# Reading a minibinder interface against a Fido domain

Our target is a Fido domain-containing protein from Actinomycetota: MTATPIYYLTMADLRAIASDVVGEYIVRDPGLLASAVARPQTTVFGADAYSTEWDKAGALLHSNAKNHPLIDGNKRLAIAAGMIFLARNGIDIADLDEDLAYDMMIAVASSELDEVADIAEQLRKVLGHGSRGSST

Our starting design is a minibinder of 70 residues: QNLSFRELMYARAAETGASDEFLAQVDRRYEVLLEIAEHFQRKAEAEGLASPDDADPDSPAAQLRRRLRR

In silico complex, binder last:
Amino acid sequence: MTATPIYYLTMADLRAIASDVVGEYIVRDPGLLASAVARPQTTVFGADAYSTEWDKAGALLHSNAKNHPLIDGNKRLAIAAGMIFLARNGIDIADLDEDLAYDMMIAVASSELDEVADIAEQLRKVLGHGSRGSST
Amino acid sequence: QNLSFRELMYARAAETGASDEFLAQVDRRYEVLLEIAEHFQRKAEAEGLASPDDADPDSPAAQLRRRLRR
């Protein structure tokens, strides 16, 4: 039995992603940014609080979207960081449904979609089969 | 010296000896990332918002813009 170690994003990764997808961003609270990047590695009683890559991506996404580490661009950072986390851990993101992803993020922002397990399930749908992509 | 995410991925791949195929996949994944962020911004603007964060009334950007509308 072999297990490939999970790759976790670093603060440098998160800042680089924010720079690329938001542009000139302003950090409101660097502690919240650090907390978001660490959340996928959270343990409870010696076990991962978020056991699958999908749960870990959901946690990362939720923290950035809800805790607002930036003045603006938190939703773009949240989806981008979540997608890169999944991609770095072997999940194919090429067929991402952009409209479903936007609707998911709005539902997270309104707390309509607020549990990490439910966000993880929606992430599977966002990356599943569906509408045709406009480009490759 | 803020590297783009793409540049960070290439630098790490060079340090670990990643294959040319992995590096090509990094480029395709990065394009998806940029496309989703641009889509989010366009969709928010089409709905009359300055950014996707404005759809979240608790966001700092939405709160600031709400005060300025007085």

Let's begin with the site. The binder's first helix lies against target residues Asp13, Ala16 and Asp20. Its second helix crosses a hydrophobic patch around the target's Ile79, Ile84 and Leu96, and continues past Glu98, Asp99 and Tyr102. A binder loop and the start of the third helix then meet the target's stretch from His68 to Arg76.

Every structure here, and every gain, loss or lack of change, is computed rather than measured. We compare each variant with the current lead, which at first is the starting design. Mutations are always in the binder.

## 1. Lysine 43 to leucine

Lys43, on the second helix, forms a salt bridge with the target's Asp99 and rests against its Tyr102. Leucine here is expected to hurt. It keeps the tyrosine contact but loses the bridge, and the binder's His39 and Asp53 give up polar contacts too. The positive charge probably matters beside this acidic patch.

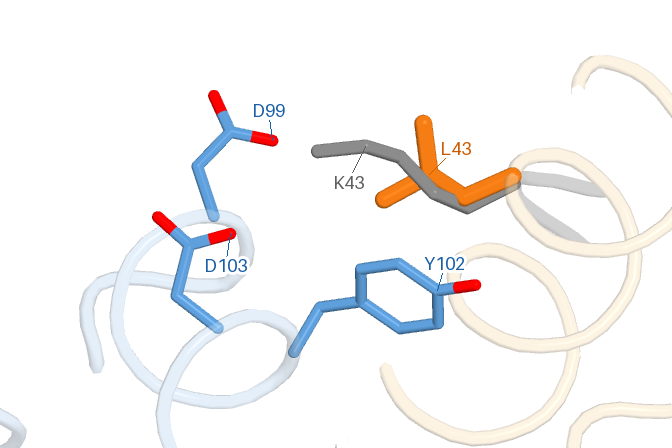
Lysine 43 to leucine, with the old side chain in gray, the new one in orange, and target residues Asp99, Tyr102 and Asp103 in blue. Here and below, any dashes link polar atoms that lie close in one sampled model; only those that persist from model to model count as bonds in the text.

## 2. Isoleucine 36 to methionine

Earlier on that helix, Ile36 sits against the target's Ile79, Leu96 and Glu98. We expect little difference from methionine. It still reaches Ile79 and Leu96, adds the target's Ala80, and makes a backbone hydrogen bond to Glu98. Either hydrophobic shape seems to fit.

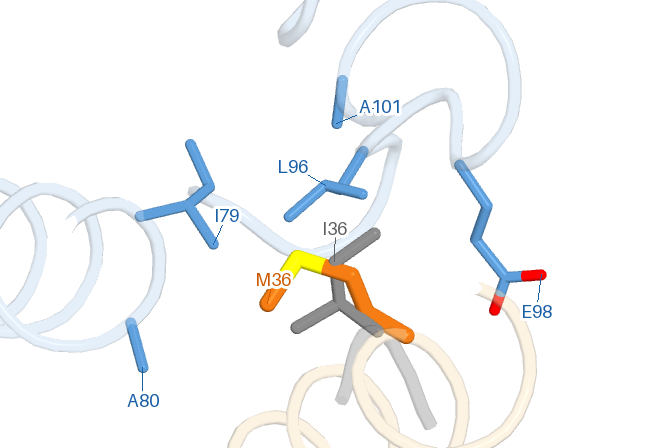
Isoleucine 36 to methionine, among target residues Ile79, Ala80, Leu96 and Glu98.

## 3. Serine 4 to arginine

Ser4, just ahead of the first helix, only grazes the target's Ala16 and Asp20. The mutation is expected to be neutral. Arginine settles against Ala16, while the binder's Phe5 and Arg12 lose hydrogen bonds and its Asp56 gains a salt bridge to target Lys66. These shifts may cancel.

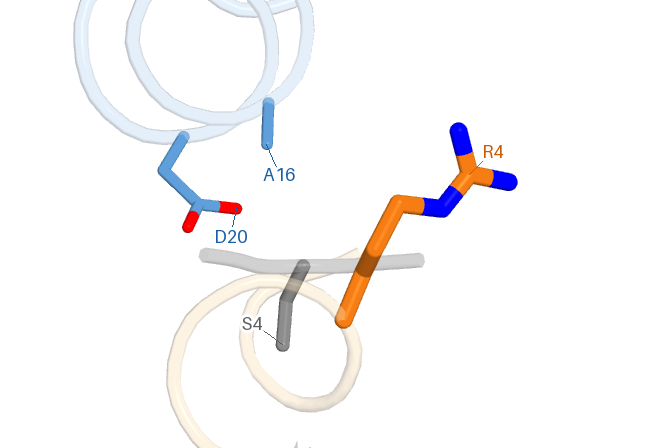
Serine 4 to arginine, beside target residues Ala16 and Asp20.

## 4. Aspartate 56 to leucine

Now we move to the loop after the second helix. Asp56 hydrogen-bonds to the target's His68, pairs with its Lys75 and touches its Ala109. Leucine is expected to hurt badly, and the binder can no longer be placed reliably. A likely reason is that a hydrocarbon side chain offers nothing to those polar partners.

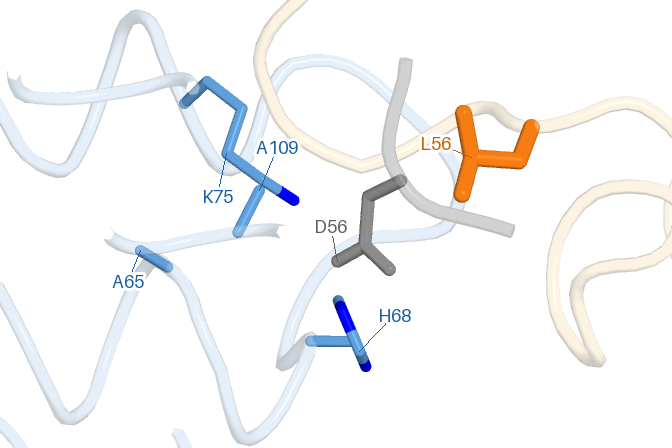
Aspartate 56 to leucine, overlaid on the current lead's pose near target residues His68, Lys75 and Ala109.

## 5. Glutamate 35 to phenylalanine and aspartate 53 to leucine

Glu35 lies near a like charge, the target's Glu98. Asp53 also has an acidic neighbor, target Asp72, but it hydrogen-bonds to the target backbone from Gly73 to Lys75, bonds to Asn74's side chain and forms a salt bridge with Lys75. Together, the mutations are expected to hurt severely, leaving no dependable model of the complex. Losing that network could outweigh any relief from repulsion, though we cannot divide the blame.

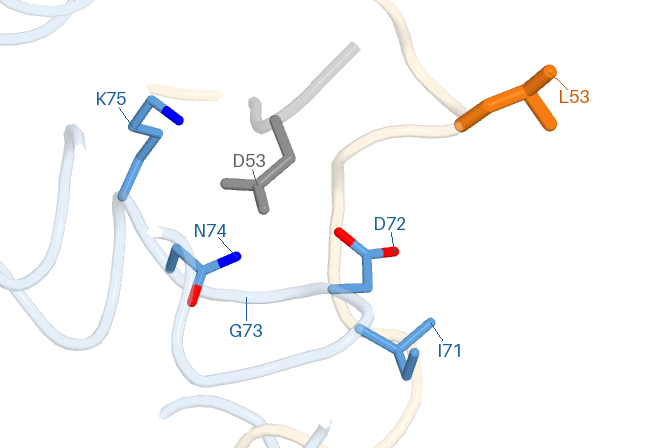
Aspartate 53 to leucine, superimposed on the current lead's pose beside target residues Ile71 through Lys75.

## 6. Aspartate 53 to threonine

Here Asp53, with its hold on the target's backbone and Lys75, changes alone. Threonine is expected to hurt a great deal, and the binder's position becomes uncertain. Being small and polar is apparently not enough. A run of backbone NH groups can cradle a carboxylate, and a neutral hydroxyl would be a poor substitute.

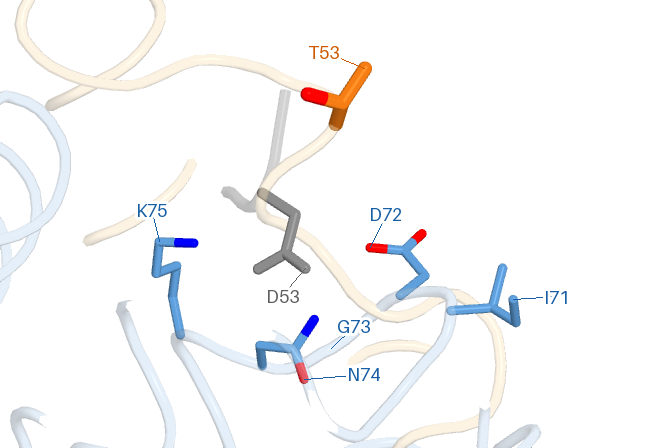
Aspartate 53 to threonine, laid over the current lead's pose with target residues Ile71 through Lys75.

## 7. Aspartate 53 to glutamate

Suppose the acid facing the target's Gly73, Asn74 and Lys75 grows by one carbon. This is expected to hurt, though less than threonine. Glutamate keeps the salt bridge and the backbone bonds to Asn74 and Lys75, but loses the hydrogen bonds to Gly73 and to Asn74's side chain. The binder's Pro52 also slips off the target. Charge seems to preserve the arrangement, while length determines the fit.

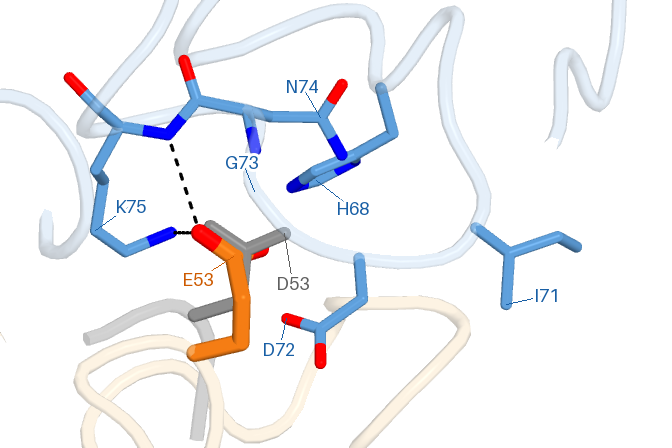
Aspartate 53 to glutamate, with target residues His68 and Ile71 through Lys75.

## 8. Serine 59 to threonine

Ser59, in the same loop, makes only glancing contact with the target's His68 and Lys75. Adding a methyl group is expected to hurt greatly, and no trustworthy placement emerges. The contacts don't explain this; perhaps a branched side chain disturbs the loop's own shape.

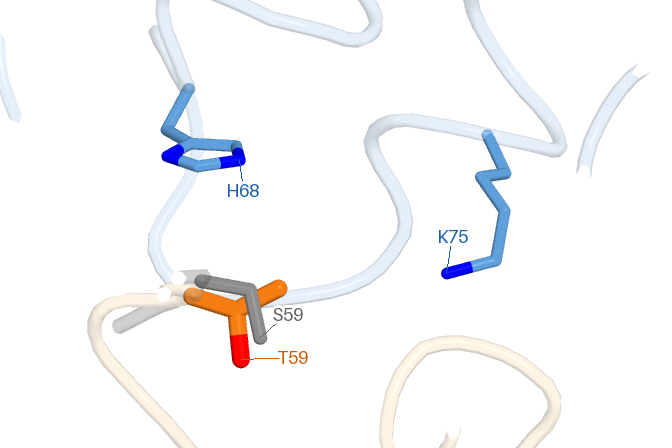
Serine 59 to threonine, near target residues His68 and Lys75.

## 9. Leucine 8 to valine

Back on the first helix, Leu8 leans on the target's Asp13. Valine is expected neither to help nor to hurt. It touches the target's Ala16 instead, apparently trading one modest contact for another.

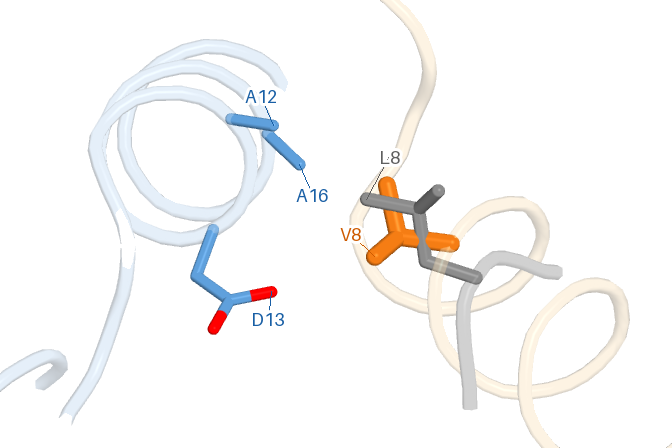
Leucine 8 to valine, facing target residues Ala12, Asp13 and Ala16.

## 10. Serine 4 to glutamate

We return to Ser4 and its light brush with the target's Ala16 and Asp20. No real change is expected from glutamate. It rests on Ala16, hydrogen-bonds to the target's Ser19 and makes a backbone bond to Asp20. Both charges are tolerated here, suggesting an exposed edge where extra contacts count for little.

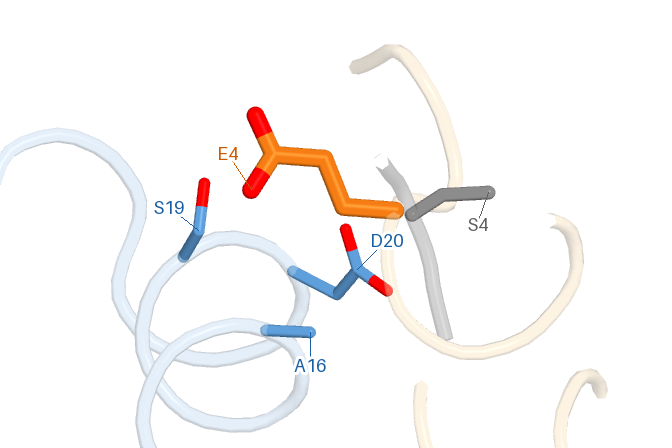
Serine 4 to glutamate, beside target residues Ala16, Ser19 and Asp20.

## 11. Alanine 44 to isoleucine and serine 51 to tyrosine

Ala44, on the second helix, scarcely reaches the target's Tyr102, while Ser51, in the loop, hydrogen-bonds to its Asp72. We expect this pair to hurt substantially, and the complex cannot be modelled with confidence. Both mutations add bulk, so crowding is plausible, as is loss of the serine's bond. Either could be responsible.

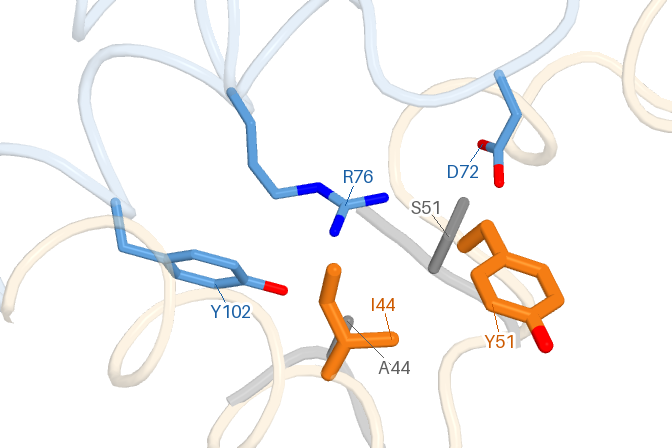
Alanine 44 to isoleucine and serine 51 to tyrosine, with target residues Asp72, Arg76 and Tyr102.

## 12. Histidine 39 to asparagine and proline 52 to alanine

His39, on the second helix, hydrogen-bonds to the target's Glu98 and Asp99. Pro52 lies against the target's Lys75 and Arg76. The combination is expected to hurt heavily, with no clear binding arrangement. The shorter asparagine may miss the acids, or alanine may loosen the loop; this variant cannot tell us which.

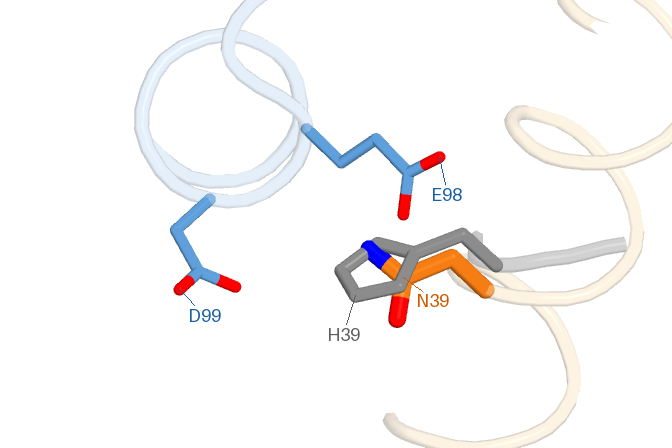
Histidine 39 to asparagine, opposite target residues Glu98 and Asp99.

## 13. Phenylalanine 40 to tryptophan

Phe40 extends from the second helix into a pocket lined by the target's Arg76, Ile79, Ala101, Tyr102 and Met105. Tryptophan is expected to hurt sharply, and the binder finds no convincing position. The pocket probably cannot accommodate the larger, rigid double ring.

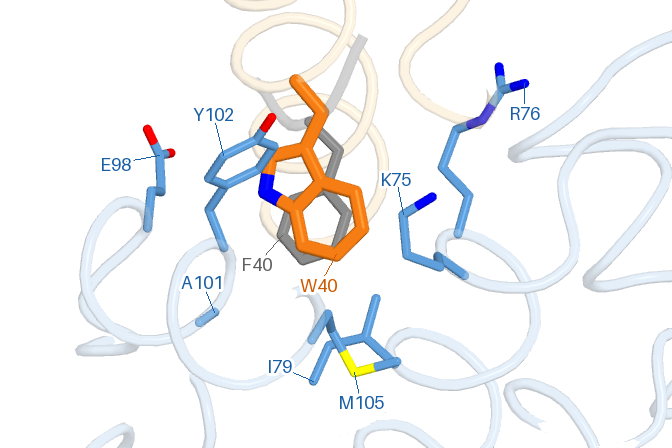
Phenylalanine 40 to tryptophan, among target residues Arg76, Ile79, Ala101, Tyr102 and Met105.

## 14. Proline 52 to glutamate

This time Pro52, which touches the target's Lys75 and Arg76, changes by itself. The expected effect is about nil. Glutamate forms a salt bridge with Arg76, bonds to its backbone and reaches target Tyr102, but the binder's Leu34 and Ile36 lose some packing. The gains may offset the losses, and proline itself appears dispensable.

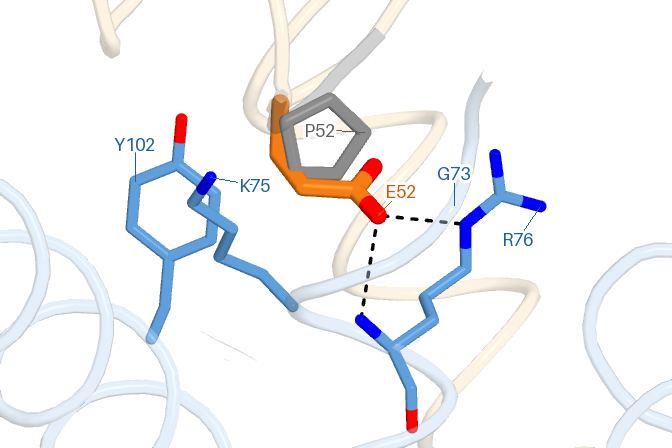
Proline 52 to glutamate, near target residues Lys75, Arg76 and Tyr102.

## 15. Lysine 43 to tyrosine

Consider Lys43 again, paired with the target's Asp99 and lying along its Tyr102. Tyrosine is expected to hurt markedly, and we get no reliable structure to inspect. Like leucine, it cannot make the salt bridge, and its stiff ring may add crowding that would explain the larger penalty.

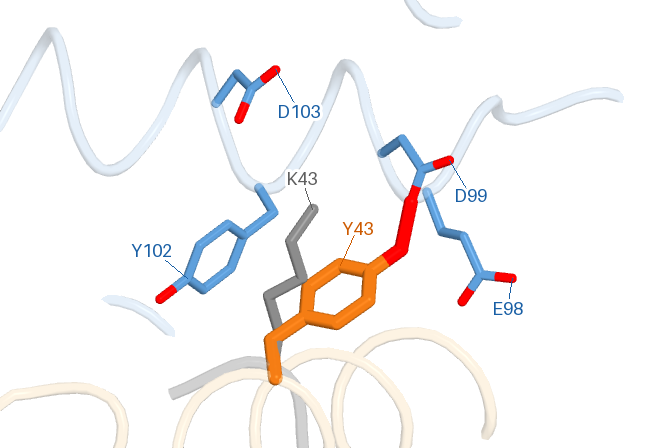
Lysine 43 to tyrosine, with target residues Glu98, Asp99, Tyr102 and Asp103.

## 16. Glutamate 35 to aspartate

Glu35, on the second helix, sits close to the target's Glu98. Shortening it is expected to leave things much as they are. Aspartate remains near the same negative charge, so any repulsion presumably persists.

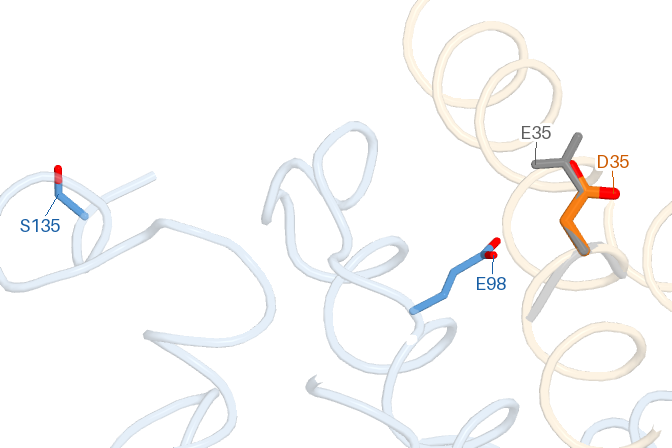
Glutamate 35 to aspartate, with target residues Glu98 and Ser135.

## 17. Alanine 44 to methionine

Ala44, just within reach of the target's Tyr102, now changes alone. We expect methionine to hurt badly, and where the binder sits becomes unclear. There may be room only for a small side chain here. That also fits the pair containing isoleucine 44, although it does not clear tyrosine 51.

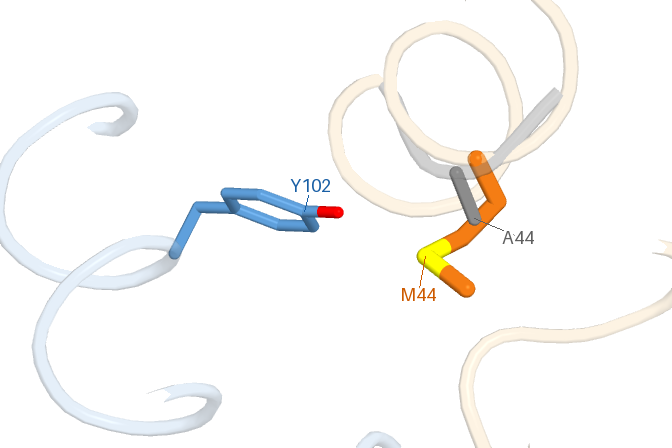
Alanine 44 to methionine, beside target residue Tyr102.

## 18. Tyrosine 30 to glutamine

Tyr30, on the second helix, presses against the target's Asp20 and hydrogen-bonds to it. Glutamine is expected to help a great deal, and this variant becomes the current lead.

The hydrogen bond survives without the ring's packing. Nearby, the binder's Arg29 gains contact with target Ile84, its Phe5 and Met9 lose some packing, and its Arg12 and Arg29 both come close to the target's Arg88. These contacts do not readily explain so large a gain. Perhaps a slimmer, flexible donor satisfies Asp20 while letting the helices settle more comfortably.

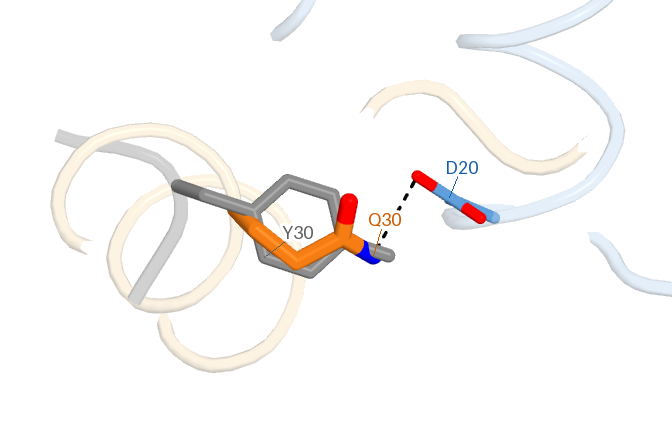
Tyrosine 30 to glutamine, facing target residue Asp20.

## 19. Arginine 29 to glutamate and phenylalanine 40 to methionine

With Gln30 carried forward, Arg29 touches the target's Ile84 and Ala87, bonds to the backbone of Ala87, and lies near the target's positive Arg88. Phe40 occupies the pocket around target Ile79, Tyr102 and Met105. The pair is expected to help, and both mutations join the current lead.

Glu29 keeps the Ala87 contact and forms a salt bridge with Arg88, turning a likely repulsion into an attraction. Met40 retains most of the pocket contacts, exchanging the target's Ala101 for Lys75; unlike tryptophan, it can presumably bend to fit. Neither mutation appears alone, so the credit stays with the pair.

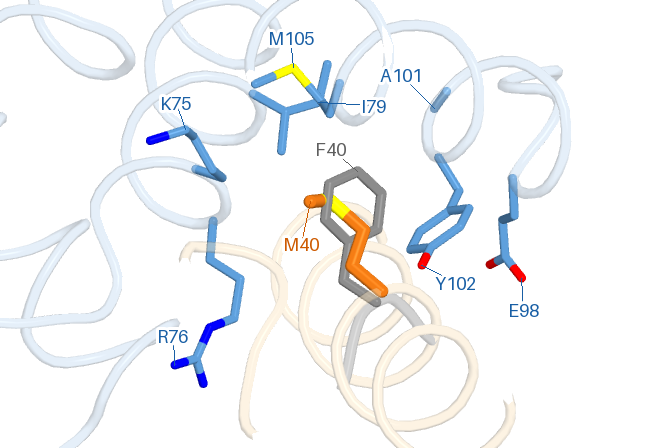
Phenylalanine 40 to methionine, among target residues Lys75, Arg76, Ile79, Tyr102 and Met105.

## What this target wants

The best design overall is variant 19, which combines tyrosine 30 to glutamine, arginine 29 to glutamate and phenylalanine 40 to methionine. It is predicted to be far better than the starting design, and its interface is modelled with confidence.

Here is its sequence: QNLSFRELMYARAAETGASDEFLAQVDREQEVLLEIAEHMQRKAEAEGLASPDDADPDSPAAQLRRRLRR

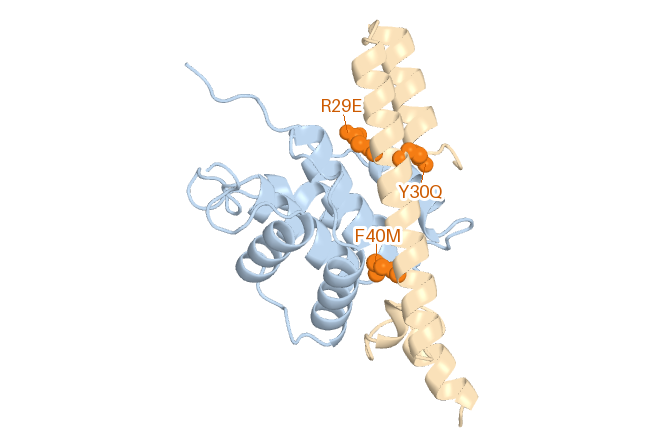
The whole final complex, with the target in pale blue, the binder in pale orange, and side chains that differ from the start as orange spheres.

So what should we take away? In the binder's loop, the predictions favor precisely placed acids. Asp53 engages the target backbone from Gly73 to Lys75, and even glutamate falls short there. Asp56 meets the target's Lys66, His68 and Lys75, where leucine is a poor match. Serine is preferred over threonine at binder position 59, whereas position 52 accepts proline or glutamate.

Along the second helix, they favor a hydrophobic center with polar partners at either end. The center takes isoleucine or methionine at 36, and phenylalanine or methionine at 40. At one end, Lys43 pairs with the target's Asp99, with the binder's His39 alongside. At the other, Gln30 bonds to the target's Asp20, and Glu29, favored together with Met40, complements the target's Arg88.

On the first helix, Phe5 and Arg12 supply packing and polar contacts, though no variant tests them. The substitutions at binder positions 4, 8 and 35 make little difference. What the predictions discourage is removing the charges at 43, 53 and 56, or adding bulk at 40, 44 and 59. Those last two hardly touch the target, so a light contact is no promise of room to grow.